A site formed by β-strands and their adjoining loops asks a binder to cover exposed nonpolar side chains while accommodating the polar and charged groups among them. The single-stranded DNA-binding protein of Stenotrophomonas posed this problem to a helical minibinder of 63 residues. All structures and outcomes described here were computational predictions, and none was measured.

Target sequence: MKIQILSDKVLTKSIPARGERAAMQFNEQVAAILDNDGGFPKPFKISLEAGEHPYRPGMYTFDPASFVTDEYERLKIGRGIKLIAIDEKVPPPVKAS

Starting binder: SPMTEEEARNAYLKYYMEILEKGLSKRVARELRRIWIRARRKGESLAATVRKARRLIRRAAAQ

Co-folded model of the target and the binder:
Amino acid sequence: MKIQILSDKVLTKSIPARGERAAMQFNEQVAAILDNDGGFPKPFKISLEAGEHPYRPGMYTFDPASFVTDEYERLKIGRGIKLIAIDEKVPPPVKAS
Amino acid sequence: SPMTEEEARNAYLKYYMEILEKGLSKRVARELRRIWIRARRKGESLAATVRKARRLIRRAAAQ
């Protein structure tokens, strides 16, 4: 299973201050799961922590540290998805827009 | 000529990101997905498929 990062663009979301809750800012980066059998790509968002740099364009796999178990011994995502780069050819740029 | 798997993947993800960036609805993202699925099934060119995607996004952004 491979994960593609197409762009190092960061999508920033803001939640305004509300009552005693301070304003919050979230940074996200788009990734896509690529099936081994050439299935349709499945995009998803990766949360970036404050000051965390986005992943460079390229091919990745999930870092096992992304996953934790809960109190019911079920597998879940921990603090967020982390990726490990794999040594693959960088996809060519998309033409025309 | 039909687009390659890599071309289809990269172009789809590019316009998917634009939909998110512009705050367009999940309905628009589903329509984008349908455009690409149909194009791959029919062997439609990248240029023709991109034109459909750009039209979709323009119409949605104008609403």
């Amino acid at each position: 299973m491979k994960i593609q990062i197409l762009s190092d663009k960061v999508l920033t979301k803001s939640i305004p201050a509300r009552g005693e809750r301070a304003a919050m800012q979230f940074n996200e980066q788009v990734a896509a799961i690529l099936d081994n059998d050439g299935g349709f790509p499945k995009p998803f968002k990766i949360s970036l922590e404050a000051g965390e740099h986005p992943y460079r364009p390229g091919m990745y796999t999930f870092d096992p540290a992304s996953f934790v178990t809960d109190e019911y011994e079920r597998l879940k995502i921990g603090r967020g998805i982390k990726l490990i780069a794999i040594d693959e050819k960088v996809p060519p740029p998309v033409k025309a827009s | 000529s039909p687009m390659t798997e890599e071309e289809a993947r990269n172009a789809y993800l590019k316009y998917y990101m634009e939909i998110l960036e512009k705050g367009l609805s999940k309905r628009v993202a589903r329509e984008l997905r349908r455009i690409w699925i149909r194009a791959r099934r029919k062997g439609e060119s990248l240029a023709a498929t991109v034109r459909k995607a750009r039209r979709l996004i323009r119409r949605a952004a104008a609403q």

At the start, binder helix 1 lay against the target's strands, and helix 2 met the target's loop residue Phe40. Each design was made from, and compared with, the best design so far, called the parent.

The first design put valine in place of Tyr16 and phenylalanine in place of Met17, both in helix 1. The tyrosine had rested on target Val30 and Pro43, and the methionine on target Ser7 and Val30. The pair ranked lower than the parent. No reliable binding pose emerged, and the effects of the two edits could not be separated.

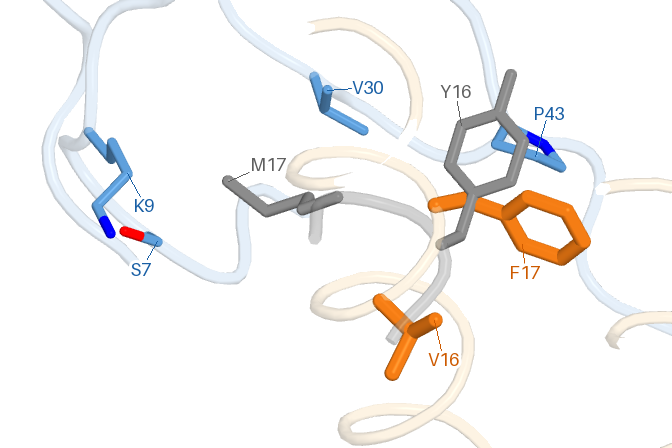
Valine in place of Tyr16 and phenylalanine in place of Met17, overlaid on the parent's pose near target Ser7, Val30 and Pro43, with old side chains gray, new ones orange and target residues blue. The close-ups each come from a single predicted structure, whose polar contacts are dashed; the description keeps to bonds found in a majority of the models.

Methionine in place of Glu6 altered a helix 1 residue that lay against target Pro91. The edit was predicted to be harmless, without gain, and was not kept. Methionine found no lasting partner, and binder Ile37 lost touch with target Phe40, suggesting that neither original contact contributed much.

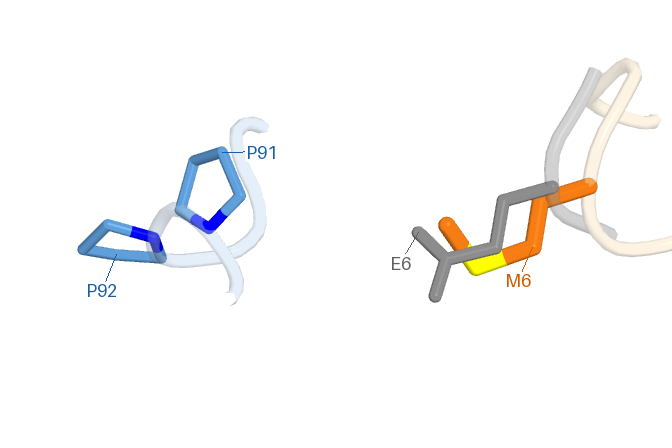
Methionine in place of Glu6, beside target Pro91 and Pro92.

Leucine in place of Arg9 came with tryptophan in place of Tyr16. From helix 1, the arginine had hydrogen-bonded to target Gln4 and lain along Leu34 and Pro41, while the tyrosine covered target Val30 and Pro43. The predicted effect was negative, and the binder could not be placed with confidence. Leucine's inability to make that hydrogen bond, tryptophan's bulk, or both may have been responsible.

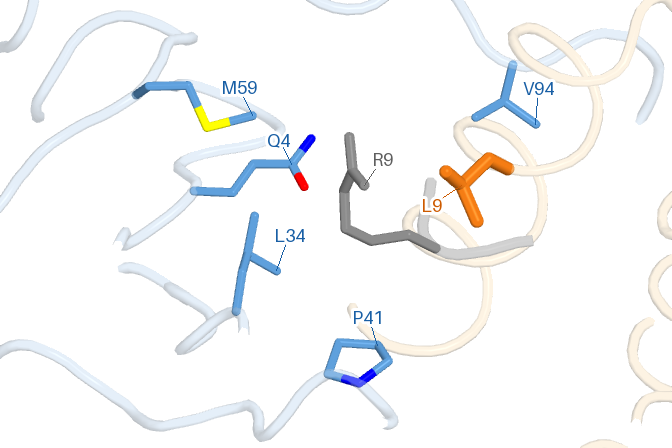
Leucine in place of Arg9, overlaid on the parent's pose near target Gln4, Leu34 and Pro41.

Aspartate in place of Glu6 shortened the side chain touching target Pro91 but kept its charge. This design ranked about level with the parent, which was retained. The aspartate only grazed target Pro92, again implying that little depended on this position.

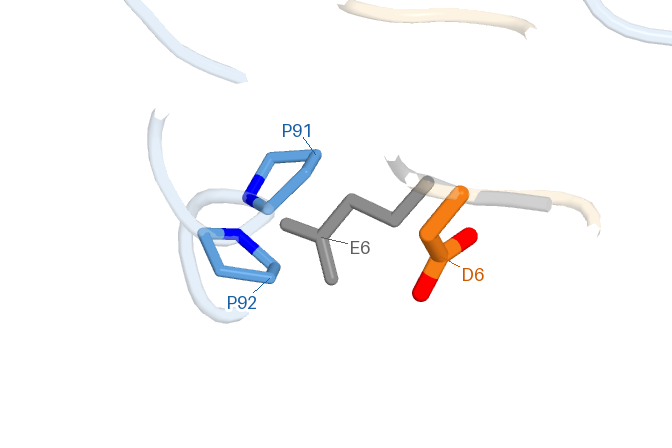
Aspartate in place of Glu6, beside target Pro91 and Pro92.

Aspartate in place of Glu6 was then combined with glutamine in place of Tyr15. The glutamate had contacted target Pro91, and the helix 1 tyrosine had merely brushed target Ala96. The combination was predicted to destabilize the complex and gave no dependable pose. Because aspartate alone had been tolerated, suspicion fell on the loss of Tyr15, although its faint target contact did not explain the result.

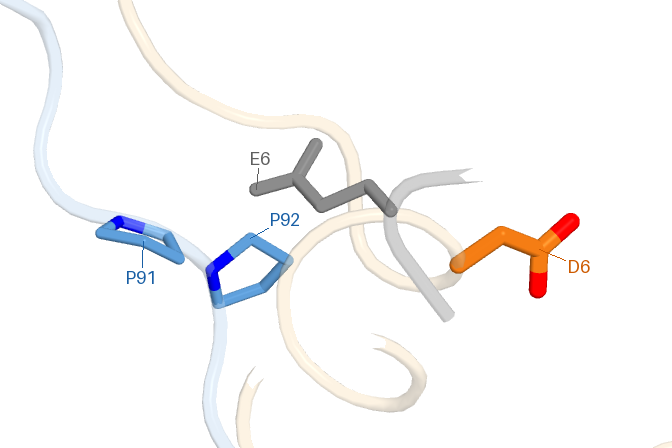
Aspartate in place of Glu6, overlaid on the parent's pose near target Pro91 and Pro92.

Lysine in place of Glu31 reversed a charge on helix 2, at a position without sustained target contact. The predicted effect was neutral, and the edit was dropped. Lysine also stayed clear of the target, which probably explained the indifference.

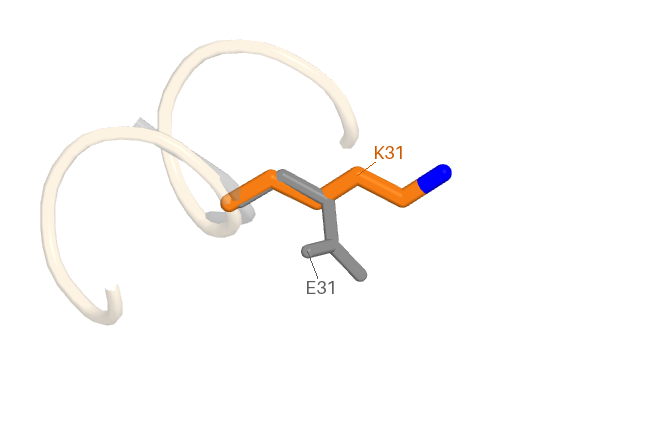
Lysine in place of Glu31, with no target residue near enough to be drawn.

Another design carried glutamine in place of Glu6, the neighbor of target Pro91, and isoleucine in place of Arg40, a helix 2 residue that had skimmed target Gly38 and Phe40. The ranking was essentially unchanged, as was the parent. Glutamine lightly touched target Pro91 and Pro92, and isoleucine settled against Phe40, but this added nonpolar contact brought no evident benefit.

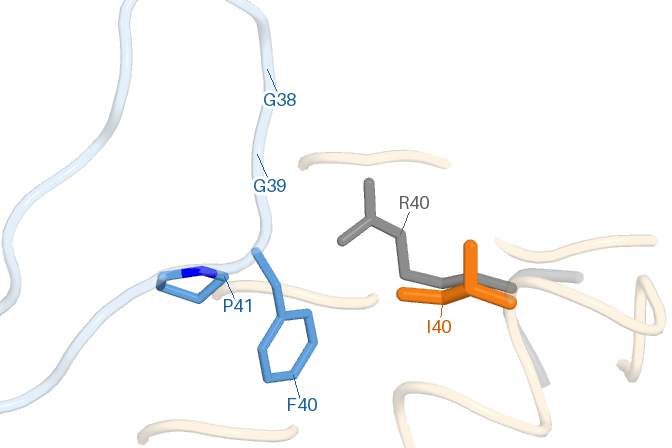
Isoleucine in place of Arg40, near target Gly38, Gly39, Phe40 and Pro41.

Isoleucine in place of Tyr16 was paired with tryptophan in place of Glu21. These edits removed the ring over target Val30 and Pro43 and a helix 1 glutamate that had leaned on target Lys9 and formed a salt bridge with it. Together they were predicted to weaken binding. The complex had no trustworthy arrangement, and either loss could have accounted for that.

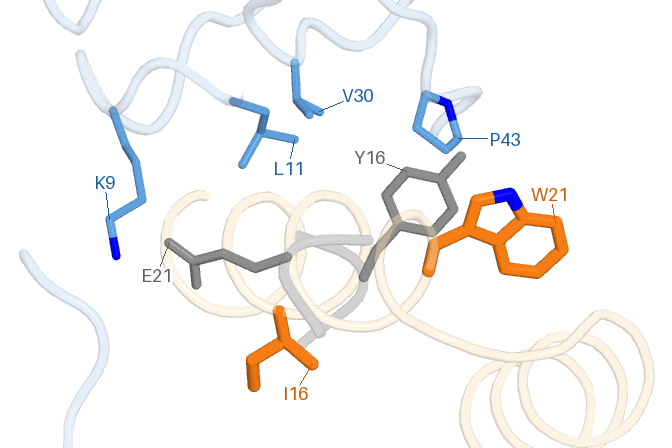
Isoleucine in place of Tyr16 and tryptophan in place of Glu21, overlaid on the parent's pose near target Lys9, Leu11, Val30 and Pro43.

Serine in place of Arg40 accompanied lysine in place of Arg54. The former arginine had only just reached target Gly38 and Phe40, and the latter, in helix 3, had no regular target partner. The design ranked much like the parent and was not adopted. Neither new residue engaged the target, and binder Glu6 left target Pro91, so all three positions appeared peripheral.

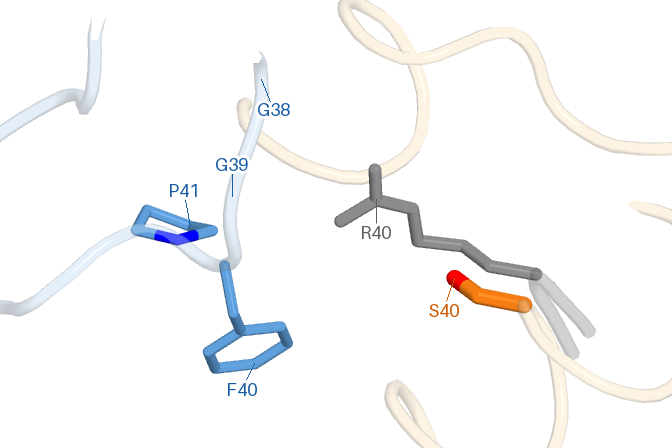
Serine in place of Arg40, near the target loop from Gly38 to Pro41.

Valine in place of Tyr16 was next made alone, at the contact with target Val30 and Pro43. It was predicted to be harmful, leaving no well-defined pose. A short, branched side chain probably could not cover this patch as the flat ring had. The designs containing isoleucine or tryptophan here were consistent with a preference for tyrosine's shape, though each had carried a second edit.

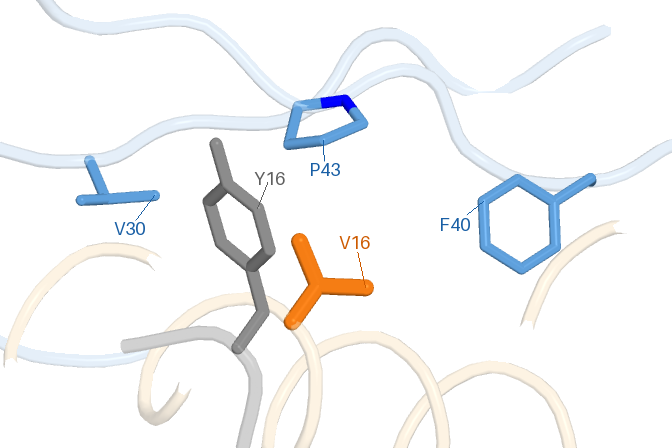
Valine in place of Tyr16, near target Val30, Phe40 and Pro43.

Leucine was introduced in place of both Glu5, which had grazed target Gly38 from helix 1, and Ile37, which had met target Phe40 from helix 2. Predicted binding hardly changed, and the parent stood. Binder Leu5 rested on Gly38, whereas Leu37 made no lasting contact and Glu6 lost target Pro91. These changes may have been minor or may have offset one another.

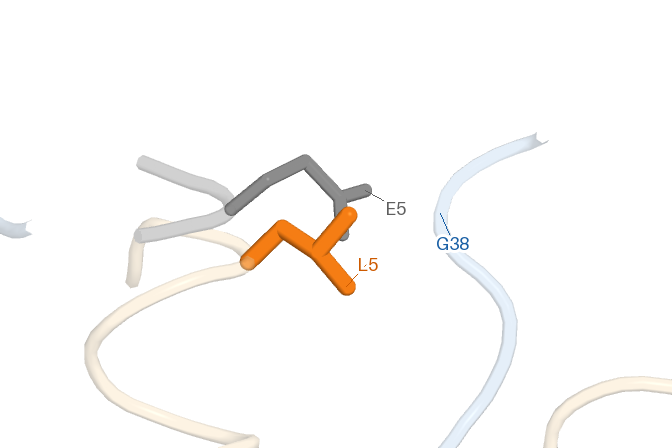
Leucine in place of Glu5, beside target Gly38.

Glutamate in place of Met17 came with asparagine in place of Gly23. The methionine had lain against target Ser7 and Val30, while the glycine, in the loop after helix 1, had no persistent target contact. This design ranked far higher and became the parent. Binder Glu17 hydrogen-bonded to Ser7 and still covered Val30, Asn23 lightly touched target Lys13, and binder Glu21 no longer packed against target Lys9. Glutamate plausibly suited this boundary, offering methylene groups to the valine and a carboxylate to the serine hydroxyl. Replacing the flexible glycine might also have steadied the loop, so neither edit could take sole credit.

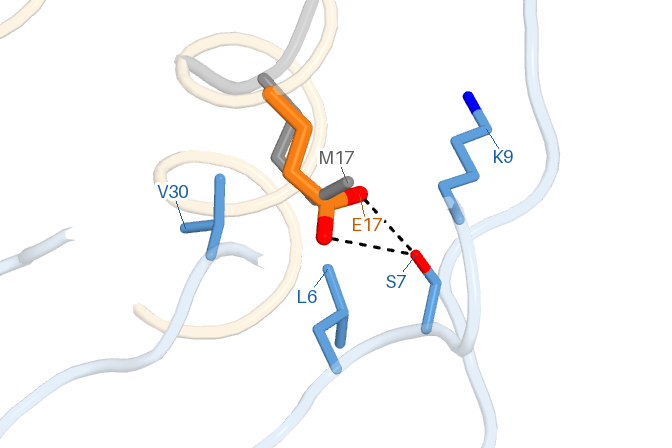
Glutamate in place of Met17, among target Leu6, Ser7, Lys9 and Val30.

On this new parent, valine in place of Leu20 was combined with phenylalanine in place of Trp36. The helix 1 leucine had contacted target Leu11 and Lys45, with a backbone hydrogen bond to Lys13, and the helix 2 tryptophan had rested on target Phe40. The predicted effect was strongly negative, and no credible pose was found. Both side chains had become smaller, but this design alone could not show which change mattered.

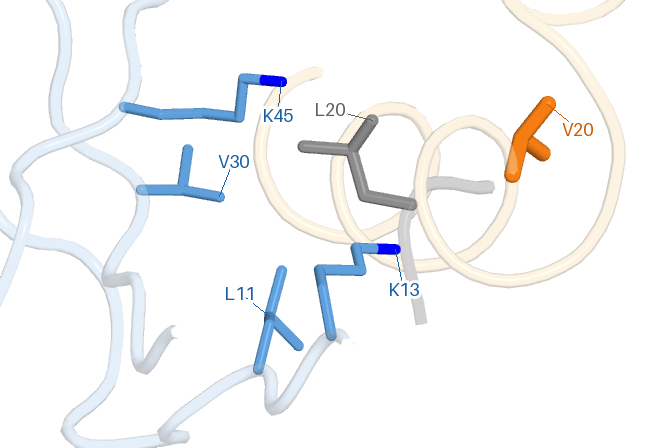
Valine in place of Leu20, overlaid on the parent's pose near target Leu11, Lys13, Val30 and Lys45.

Proline in place of Ala11, a helix 1 residue without a steady target partner, was joined by asparagine in place of Glu17, which had engaged target Ser7 and Val30. The pair was predicted to destabilize the complex greatly, and the binder's placement became uncertain. Proline, lacking a backbone amide hydrogen, may have disrupted the helix, while the shorter asparagine may have failed to reach Ser7.

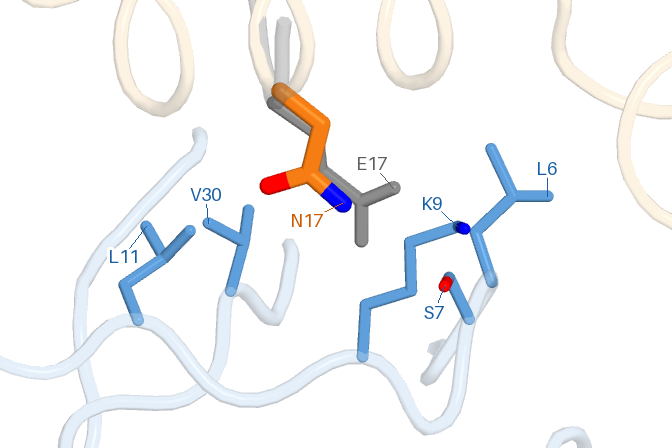
Asparagine in place of Glu17, near target Ser7, Lys9 and Val30.

Asparagine in place of Trp36 changed the side chain lying on target Phe40. The design ranked far lower and lacked a convincing pose. A small polar amide was presumably a poor substitute for a broad ring against an exposed phenyl group.

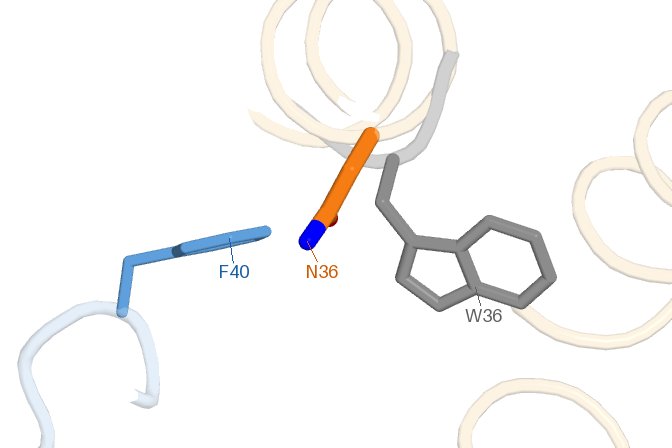
Asparagine in place of Trp36, overlaid on the parent's pose beside target Phe40.

Phenylalanine in place of Trp36, with no other edit, altered the same contact with target Phe40. It was predicted to be harmless but offered no advantage and was not carried forward. The new ring still lay against Phe40, suggesting that this position needed a nonpolar, perhaps aromatic, surface more than tryptophan itself.

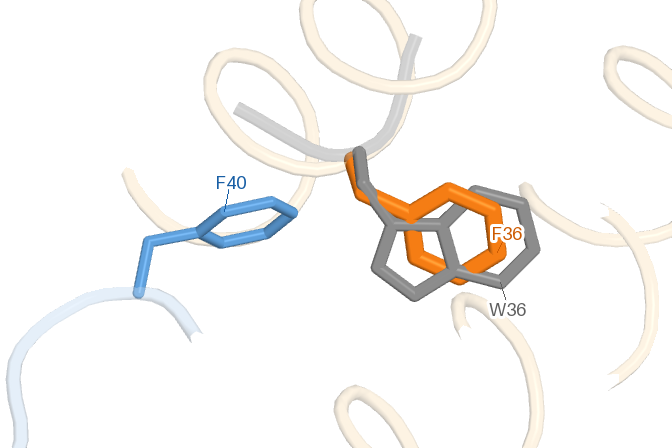
Phenylalanine in place of Trp36, beside target Phe40.

Valine in place of Leu20 was also made singly, where leucine had touched target Leu11 and Lys45 and bonded through its backbone to Lys13. The edit was predicted to strengthen binding and was kept. Valine preserved those contacts and added target Val30; binder Glu17 now rested on target Lys9, and binder Asn23 hydrogen-bonded to Lys13. The shorter side chain may have let this end of the helix sit closer. Yet the same edit had ranked far lower alongside the otherwise harmless Phe36, an incompatibility that the contacts did not explain.

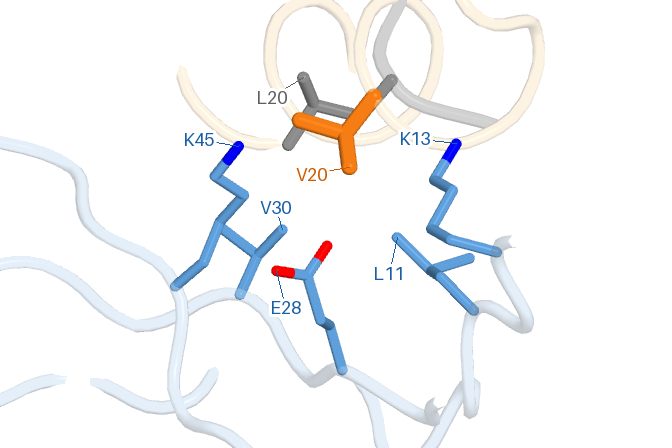
Valine in place of Leu20, among target Leu11, Lys13, Glu28, Val30 and Lys45.

The best design overall thus carried Glu17, Val20 and Asn23. It ranked far higher than the starting binder, and its interface was predicted with confidence.

Final binder: SPMTEEEARNAYLKYYEEIVEKNLSKRVARELRRIWIRARRKGESLAATVRKARRLIRRAAAQ

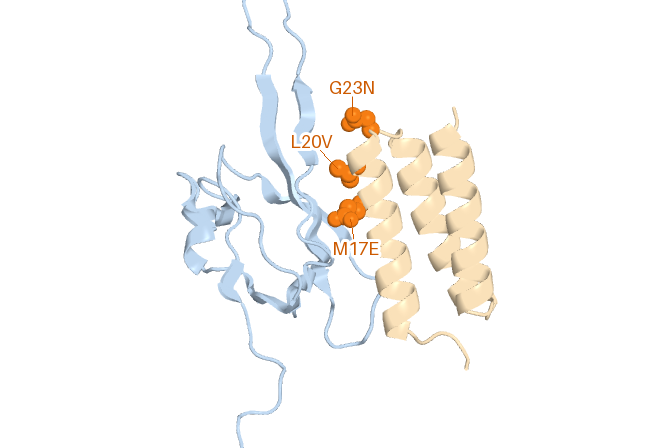
The whole final complex, with the target pale blue, the binder pale orange and side chains that differ from the start shown as orange spheres.

For this target, the predictions favored a helix with a nonpolar center and polar flanks. Centrally, binder Leu13 met target Ala32, Tyr12 covered target Phe40, Pro41 and Pro43, Tyr16 covered target Val30 and Pro43, and a compact Val20 fitted against target Leu11, Val30 and Lys45. At one end, binder Arg9 and Asn10 hydrogen-bonded to target Gln4. Toward the other, binder Glu17, Glu21 and the loop residue Asn23 paired with target Ser7, Lys9 and Lys13, respectively. Helix 2 met target Phe40 with Arg33 and an aromatic ring at position 36. Binder positions 10, 12, 13 and 33 were never edited, so their roles rested on modelled contacts alone, while edits at 5, 6, 31, 37, 40 and 54 brought no gain. The predictions disfavored replacing Tyr16, placing a small polar residue at 36, and combining Val20 with Phe36. Less directly, paired edits argued against proline within helix 1 and against giving up Arg9, Tyr15, Glu17 or Glu21.